# Designing an antibody Fv against DNA topoisomerase IV

The target is DNA topoisomerase IV from Flavobacteriaceae, possibly a single domain of it: MKWKHVLFSIYTLLFLSCVRGPNRECSQYKNGEFIFKTELNGELQESTFRRFGALEIDDYNGKIDSASVKWINDCEYILKSLNPKSISEKKPLHFKILSTTDSSYTFEYGLLNAENRLIGTAVKLK

The starting Fv, with its heavy chain (HC) and light chain (LC) each numbered sequentially: VH: EVQLVESGGGLVKPGGSLKLSCAASGFTVINYAMSWVRQSPEKRLEWVAEVEPGEDDTYYPDTLTGRFTISRDNAKNTLYLEMTSLRSEDTAMYYCASGGRTSRYWGQGTLVTVSA VL: DIVMTQSPSSLAVSVGEKVTMSCRSSQSLAKYSPEFQLLAWFQQKPGQSPKMLIYWADSRASGVPDRFTGSGSGTDFTLTISSVQAEDLAVYYCKQYYDGYTFGGGTKLEIK

Backbone model:
């Protein structure tokens, strides 16, 4: 998953600023199949991914990437590509679930130990 | 609306060359893995070439003899397939596809006929 | 190369009947574990380009009717149409995308 292709969405920001206080129910999102949608340069982007156990496989605009998943608590995980093709792909990504619904989660993510964070929403398909 | 429109097919003699085009609308080709897939008169589907998103890395099936080259022009939002040293077995409908190896979106195809 | 073999090559059924068709690969298509099967199914209606039906062996693409179900793992995969409709007349192709990609030879579905 190439984080540089994910644009910061005003809709996502407004959603986050409107959601305060509810308990997160993150455990239901440790496994499943998901769609991640975002907007990049005015174009909607979609990726589908499947996470099971300590593994995730992503299909981002036709690029298939396999990654290890390490949950550091119920709502945060580290994603590290298993077959990186560049130095940038070797760098782990940190994900933090900010809120959940019955069928989706909103998260922030970025390079591990970096300050720049992006926002995304994943919808669970099954 | 996503649309892929192929062009440039036609009748060519063995040993000839053709350059196929695929004009894309509704998305930006540099952001997607793009590929060419051909369908023989016997209806067999065969992947021919792929280019990765955001990079110029290209891939071809192991059996390809190096006669085909995939490229794209990002300013024109267009994918190309250059074919050289054409043989009768290259006769096929050539499709442009996007969404990488899952091939989510397909064009209508352009017919290439290689015949003496 | 991974060889994909489909059977039967053709079949004919009446509207409302259940159809199954088979796809076999020359090696496992599981990436790391059984939950990650890199196989897709495509439908090609007469005069049209192929359309993706199923990805990851059992995930239905957007807009594909519930009657289409993909299943299987490893080297053996099945596409099932639970109640065939007249518009399902097509050739159905499986495709592996584990290493490069290759298509099966297709199964032609005819409506009696």
């Amino acid at each position: 998953m190439k984080w540089k292709h994910v644009l910061f969405s005003i809709y996502t920001l407004l959603f986050l600023s409107c959601v305060r206080g509810p308990n997160r129910e993150c455990s239901q999102y440790k496994n499943g199949e998901f769609i991640f949608k975002t907007e990049l340069n005015g174009e909607l982007q979609e990726s589908t991914f499947r996470r099971f156990g300590a593994l995730e496989i992503d299909d981002y605009n036709g690029k298939i990437d396999s990654a290890s998943v390490k949950w550091i608590n119920d709502c945060e995980y580290i994603l590290k590509s298993l077959n990186p093709k560049s130095i940038s792909e070797k760098k782990p990504l940190h994900f933090k679930i900010l809120s959940t619904t019955d069928s989706s989660y909103t998260f922030e993510y970025g390079l591990l130990n970096a300050e720049n964070r992006l926002i995304g929403t994943a919808v669970k398909l099954k | 609306e996503v649309q892929l429109v192929e062009s440039g097919g036609g009748l060519v003699k063995p040993g000839g060359s053709l350059k196929l085009s695929c004009a894309a609308s509704g998305f930006t080709v540099i952001n997607y893995a793009m590929s060419w897939v051909r369908q023989s008169p016997e209806k067999r589907l065969e992947w021919v070439a792929e280019v990765e998103p955001g990079e110029d890395d290209t891939y071809y099936p192991d059996t390809l003899t190096g006669r085909f080259t995939i490229s794209r022009d990002n300013a024109k939002n267009t994918l190309y397939l250059e074919m050289t040293s054409l043989r009768s077995e290259d006769t096929a409908m050539y499709y442009c596809a996007s969404g990488g190896r899952t091939s989510r979106y397909w064009g209508q195809g352009t017919l290439v006929t290689v015949s003496a | 190369d991974i060889v994909m073999t489909q059977s039967p090559s053709s079949l004919a059924v009446s509207v409302g009947e259940k159809v199954t068709m088979s796809c076999r690969s020359s090696q496992s298509l599981a990436k790391y574990s059984p939950e990650f099967q890199l196989l897709a199914w495509f439908q090609q209606k007469p005069g049209q380009s192929p359309k993706m039906l199923i990805y990851w062996a059992d995930s239905r693409a957007s807009g594909v009717p519930d009657r289409f179900t993909g299943s299987g793992s490893g080297t053996d995969f099945t596409l099932t149409i639970s109640s065939v409709q007249a518009e399902d007349l097509a050739v159905y192709y499986c495709k592996q995308y584990y290493d490069g990609y290759t298509f099966g030879g297709g199964t032609k579905l005819e409506i009696k």

Every structure here is a computer prediction, and every effect comes from comparing predicted interfaces rather than from measurement.

## CDR-L2, CDR-L1 and CDR-H2

The first mutant is LC W56E, in CDR-L2, where the tryptophan lies against target E33, T48, F49 and R50. Predicted affinity is far lower than for the starting design, which remains the running best. The mutant has no reliable docking position, so its contacts cannot be read. Glutamate probably fails to cover the surface that the broad indole ring does, and it would bring a negative charge close to target E33.

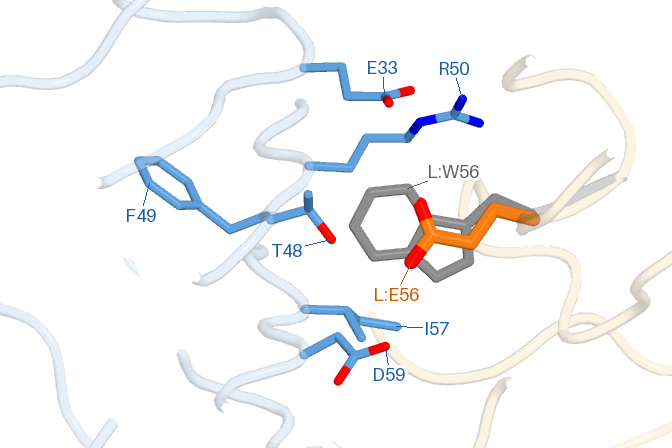
LC W56E laid onto the earlier design's pose near target E33, T48, F49 and R50, with the old side chain gray, the new one orange and target residues blue. In every panel, a dashed line is a polar contact in that particular model; the text counts only contacts that most of the models share.

LC L29V shortens a CDR-L1 leucine that has no consistent contact with the target. It scores about level with the running best and is not kept. The valine makes no lasting contact either, so this modest change seems to go unnoticed at the interface.

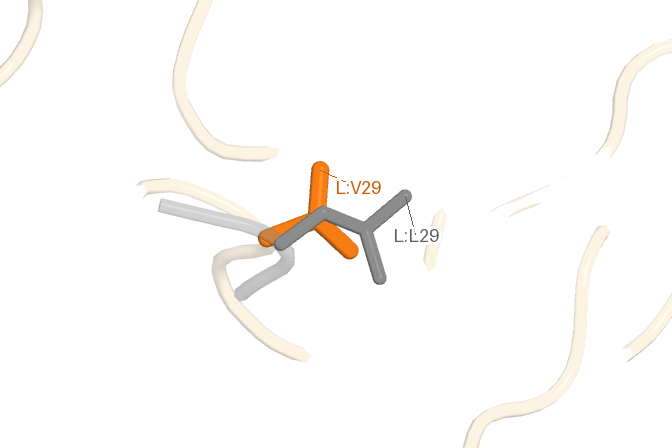
LC L29V, with no target residue close enough to be drawn.

In CDR-H2, HC P53L replaces a proline that rests against target K63. The mutation is predicted to boost binding, and this mutant becomes the running best. Leucine keeps K63 and also reaches target Y60, while an unfavorable approach between HC E55 and target E89 disappears. Both changes could help: the longer nonpolar side chain can cover an aromatic ring and the stem of a lysine, and two negative charges are no longer close together.

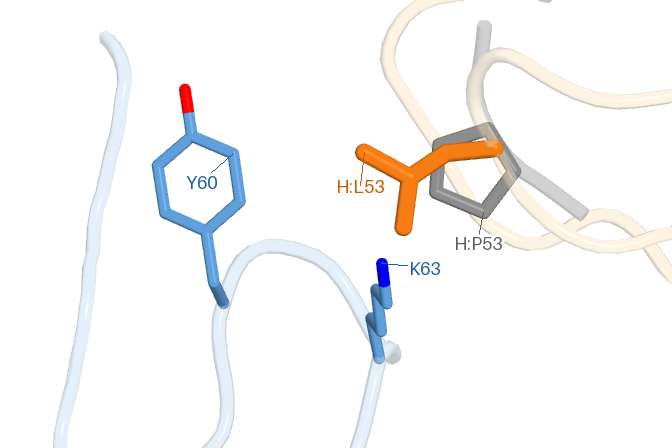
HC P53L beside target Y60 and K63.

Back in CDR-L2, LC S59L changes a serine that hydrogen-bonds to target E33 and R50. The mutant scores far below the running best, and no trustworthy complex emerges. Leucine has no hydroxyl to offer those charged partners, and its bulk probably sits poorly among them.

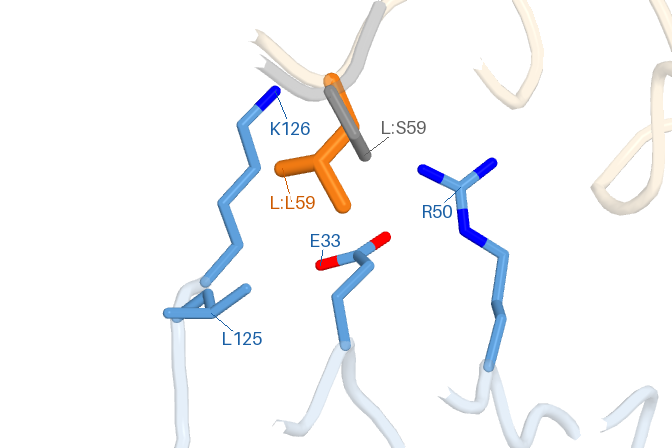
LC S59L with target E33, R50, L125 and K126.

## Around the aromatic residues of CDR-L1 and CDR-H1

The next mutant combines HC G99S with LC F36I. The CDR-H3 glycine only grazes target N61 and G62, whereas the CDR-L1 phenylalanine nestles among target R50, F52, L55 and I57. Together the mutations are predicted to diminish binding sharply, leaving the placement of the Fv uncertain. Losing a flat ring from that largely hydrophobic patch is a plausible cause, but the serine's share cannot be separated out.

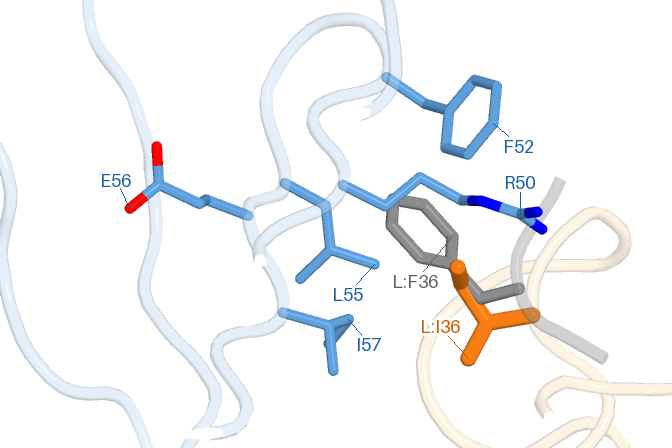
LC F36I among target R50, F52, L55, E56 and I57.

HC L53M and LC S59G alter the leucine against target Y60 and K63 and the serine bonded to target E33 and R50. Predicted affinity is much lower, with no dependable binding mode. Glycine, like leucine before it, lacks a hydroxyl, which suggests that LC 59 needs its hydrogen bonds and that small size is not enough. The more flexible methionine may also contribute.

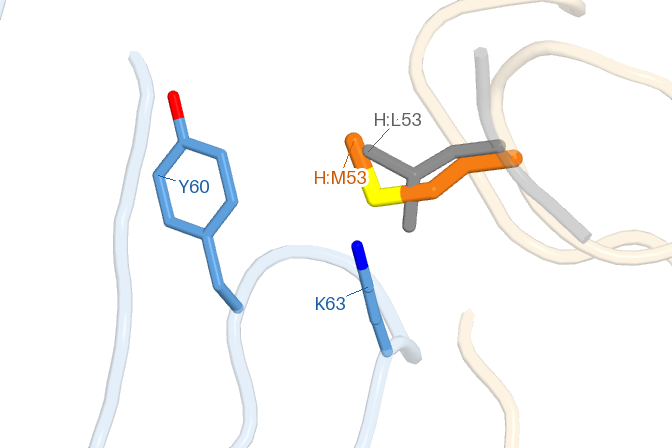
HC L53M next to target Y60 and K63.

HC Y32F, LC F36Y and LC S59Q come as a set. The CDR-H1 tyrosine leans on target N61, LC F36 occupies the patch around target F52, and LC S59 bonds to target E33 and R50. This mutant scores well below the running best, by a large margin, and its docking is unresolved. Glutamine can form hydrogen bonds but may be too long to reproduce those of serine, and a new hydroxyl at LC 36 could be awkward to bury. No single mutation can be blamed.

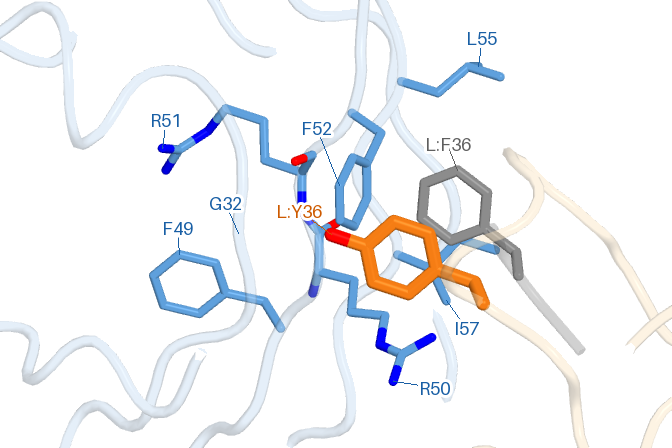
LC F36Y laid onto the earlier design's pose near target R50, F52, L55 and I57.

LC Y32I changes a CDR-L1 tyrosine that contacts target L55, S66 and L82 and hydrogen-bonds to target N83. Binding is predicted to diminish greatly. Of those partners, the isoleucine retains only L55. Shorter and branched next to the backbone, it seems unable to span the gap to L82.

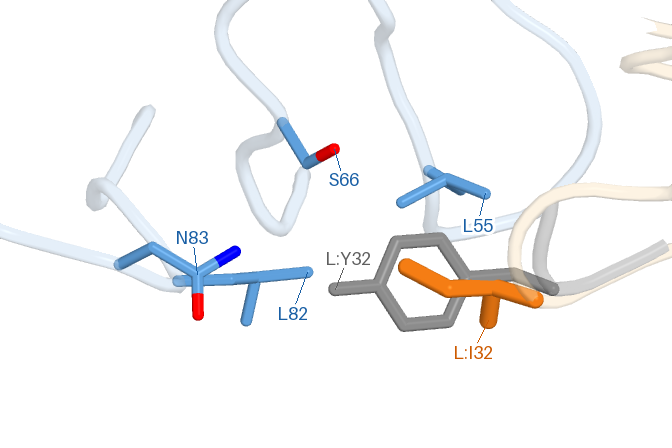
LC Y32I with target L55, S66, L82 and N83.

HC Y32F appears again, now with HC D57N. The tyrosine sits against target N61, and the CDR-H2 aspartate is only marginally in touch with target K85. Predicted affinity is far lower, and the Fv finds no convincing position. One mutation removes a hydroxyl and the other a negative charge near a lysine, but the known contacts do not explain so large a loss. Both mutants containing HC Y32F fare badly, although neither isolates it.

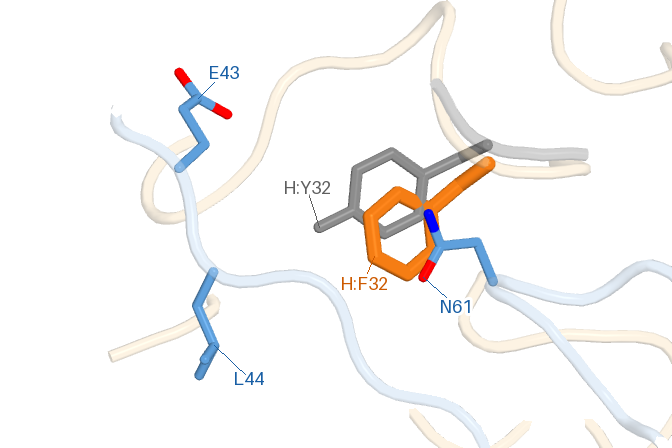
HC Y32F near target E43, L44 and N61.

HC A33S is paired with LC Y32L. The CDR-H1 alanine makes a backbone-to-backbone hydrogen bond with target N61 and touches G62, while the tyrosine meets target L55, S66, L82 and N83. The pair scores above the running best, and both mutations are carried forward. Serine preserves the alanine's contacts, as one might expect when the bond runs through the main chain. Leucine gives up S66 and N83 but holds both L55 and L82. Its branch lies farther from the backbone than isoleucine's, which may let it bridge the target leucines, though the gain cannot be assigned to it alone.

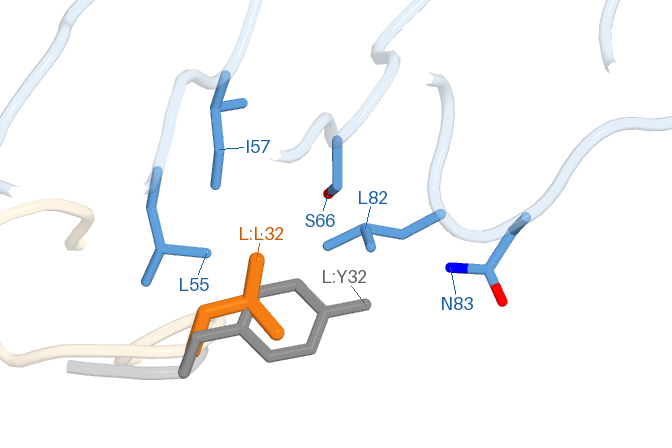
LC Y32L with target L55, I57, S66, L82 and N83.

## CDR-H3 and the other heavy-chain loops

HC G26V, E52I and G99D change all three heavy-chain loops. HC G26 brushes target E43, HC E52 contacts target K63 and forms a salt bridge with K85, and HC G99 skims target N61 and G62. The combination is predicted to diminish binding severely, and no credible complex results. The lost salt bridge is the most obvious suspect, although replacing either glycine could also strain a loop.

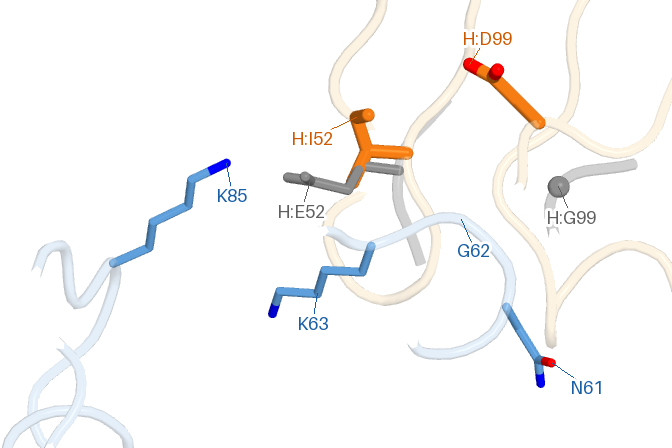
HC E52I and G99D near target N61, G62, K63 and K85.

HC G99L, R101T and T102R all fall within CDR-H3. In the running best, the glycine just reaches target N61 and G62, the arginine lies along target I35 and T48, and the threonine has only a glancing contact with target E46. Predicted affinity is higher, so all three mutations enter the running best.

HC T101 now sits against target D59 and hydrogen-bonds to it through both backbone and side chain. HC R102 takes over the contacts with I35 and T48 and adds a salt bridge to E46, while HC L99 has no persistent partner. Moving the arginine along by one position appears to match the loop better to these acidic residues, though the individual contributions are unknown. Evidently HC 99 need not be glycine, at least in this version of the loop.

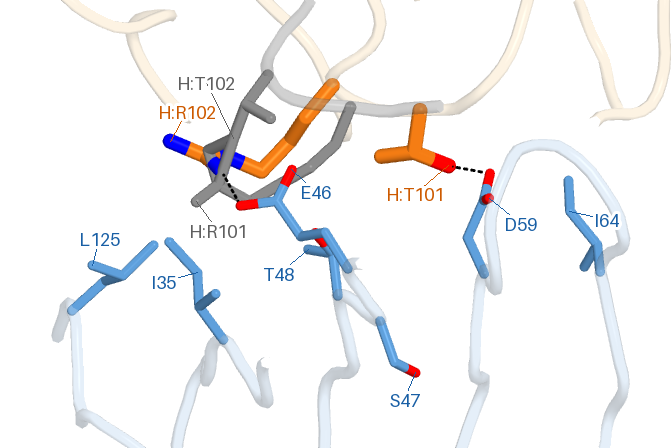
HC R101T and T102R with target I35, E46, T48 and D59.

## The light-chain loops and HC position 101

LC L32N and LC Y101H change the leucine spanning target L55 and L82 and a CDR-L3 tyrosine that scarcely meets target G62. The mutant scores far below the running best and cannot be placed reliably. Asparagine is close to leucine in size, but its polar amide is probably a poor partner for the target leucines. The histidine's effect is unknown.

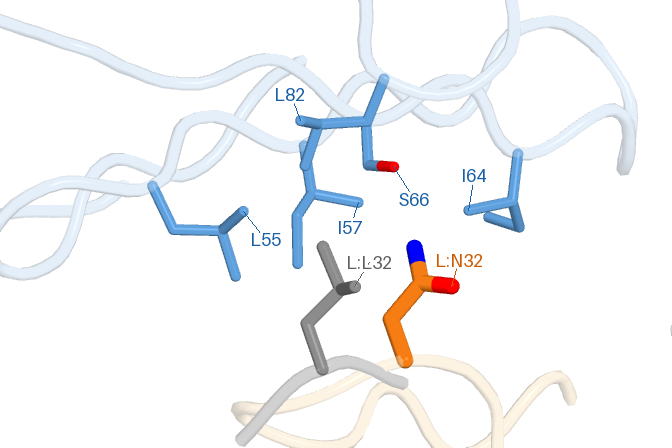
LC L32N near target L55, I57 and L82.

HC T101N comes with LC E35L. The threonine is bonded to target D59, and the CDR-L1 glutamate rests on target F52 with a backbone hydrogen bond to R50. Here predicted affinity is much lower, and the bound arrangement is uncertain. Asparagine may not match the geometry of the threonine hydroxyl. Leucine could in principle keep the backbone bond, but it removes a negative charge near R50, so either mutation might be responsible.

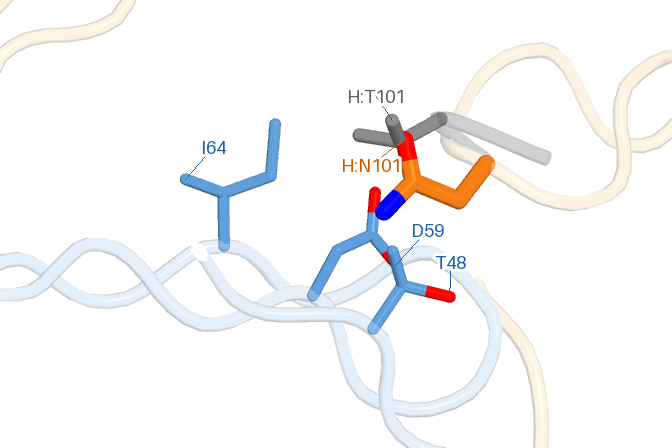
HC T101N laid onto the earlier design's pose beside target T48, D59 and I64.

HC L53Y and T101Y put tyrosines in place of the leucine against target Y60 and K63 and the threonine bonded to target D59. The mutant scores below the running best and is set aside. HC Y53 has the same partners as the leucine. HC Y101 keeps the backbone bond to D59 but loses the side-chain one, lying instead against target E46, S47 and T48.

The surroundings shift too. HC R102 loses target T48, LC Y55 trades its packing against target E33 for T48, LC W56 gains target I57, and HC N31 gains target L40. The large ring at HC 101 may be crowding its neighbors, and the added contacts do not appear to compensate.

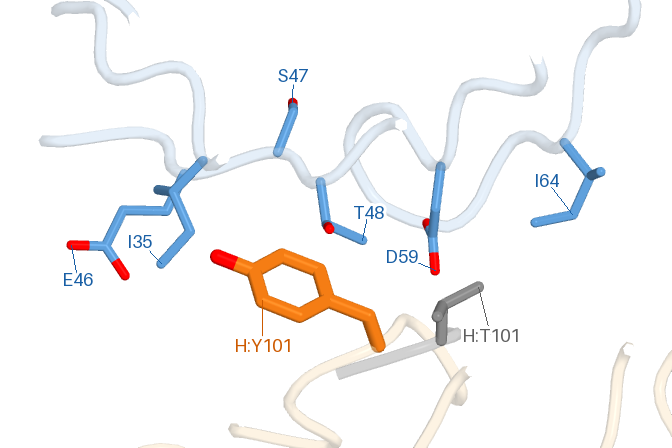
HC T101Y with target E46, S47, T48 and D59.

LC L32I, E35L and D58Q are tried together. The leucine bridges target L55 and L82, and the glutamate contacts target R50 and F52. The CDR-L2 aspartate forms salt bridges with target R50 and K126, plus a backbone hydrogen bond to K126. Predicted affinity is far lower, with no well-defined complex. Isoleucine at LC 32 has already done poorly, and the other mutations strip negative charge from a basic patch, so the costs may well add up.

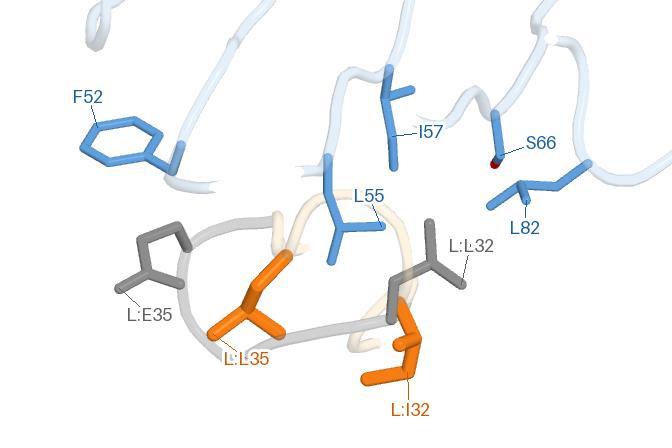
LC L32I and E35L laid onto the earlier design's pose near target F52, L55, I57 and L82.

## The assembled interface

The best design overall carries HC A33S, P53L, G99L, R101T and T102R, together with LC Y32L. It scores far above the starting Fv, and its interface is predicted with confidence.

Its sequence is: VH: EVQLVESGGGLVKPGGSLKLSCAASGFTVINYSMSWVRQSPEKRLEWVAEVELGEDDTYYPDTLTGRFTISRDNAKNTLYLEMTSLRSEDTAMYYCASLGTRSRYWGQGTLVTVSA VL: DIVMTQSPSSLAVSVGEKVTMSCRSSQSLAKLSPEFQLLAWFQQKPGQSPKMLIYWADSRASGVPDRFTGSGSGTDFTLTISSVQAEDLAVYYCKQYYDGYTFGGGTKLEIK

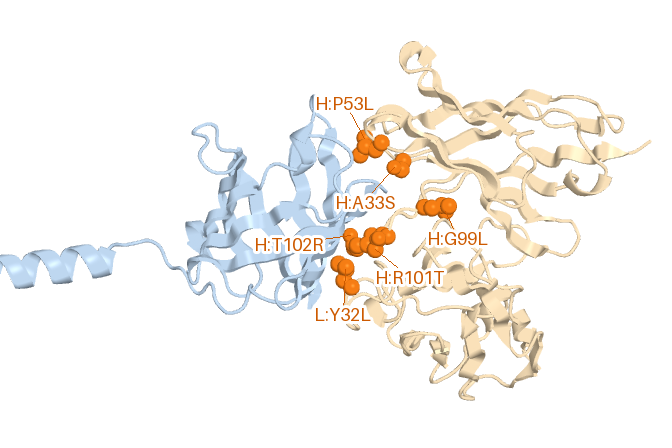
The whole final complex, with the target pale blue, the binder pale orange and side chains that differ from the start as orange spheres.

## What this target wants from a binder

On the light chain, the predictions favor a broad aromatic ring at LC 56 against target E33, T48, F49 and R50, and a small hydroxyl at LC 59 bonding to E33, R50 and K126. Single mutations support both choices. The nonpolar surface around target F52, L55, I57 and L82 appears best served by LC F36 and by a side chain at LC 32 that reaches both target leucines, as leucine and tyrosine do. Acidic LC E35 and D58 also seem worth keeping near target R50, though they are only changed in combinations.

On the heavy chain, the predictions favor leucine at HC 53 over target Y60 and K63, threonine at HC 101 for D59, and arginine at HC 102 for E46, I35 and T48. The favored design also retains the salt bridge from HC E52 to target K85 and the hold of CDR-H1 on target N61, through HC Y32 and the backbone of HC N31 and S33.

The predictions argue against glutamate at LC 56, replacing the serine at LC 59, and isoleucine at LC 32. With less certainty, they also discourage a polar amide at LC 32, a bulky ring at HC 101, and removing the acidic residues that face the target's lysines and arginine.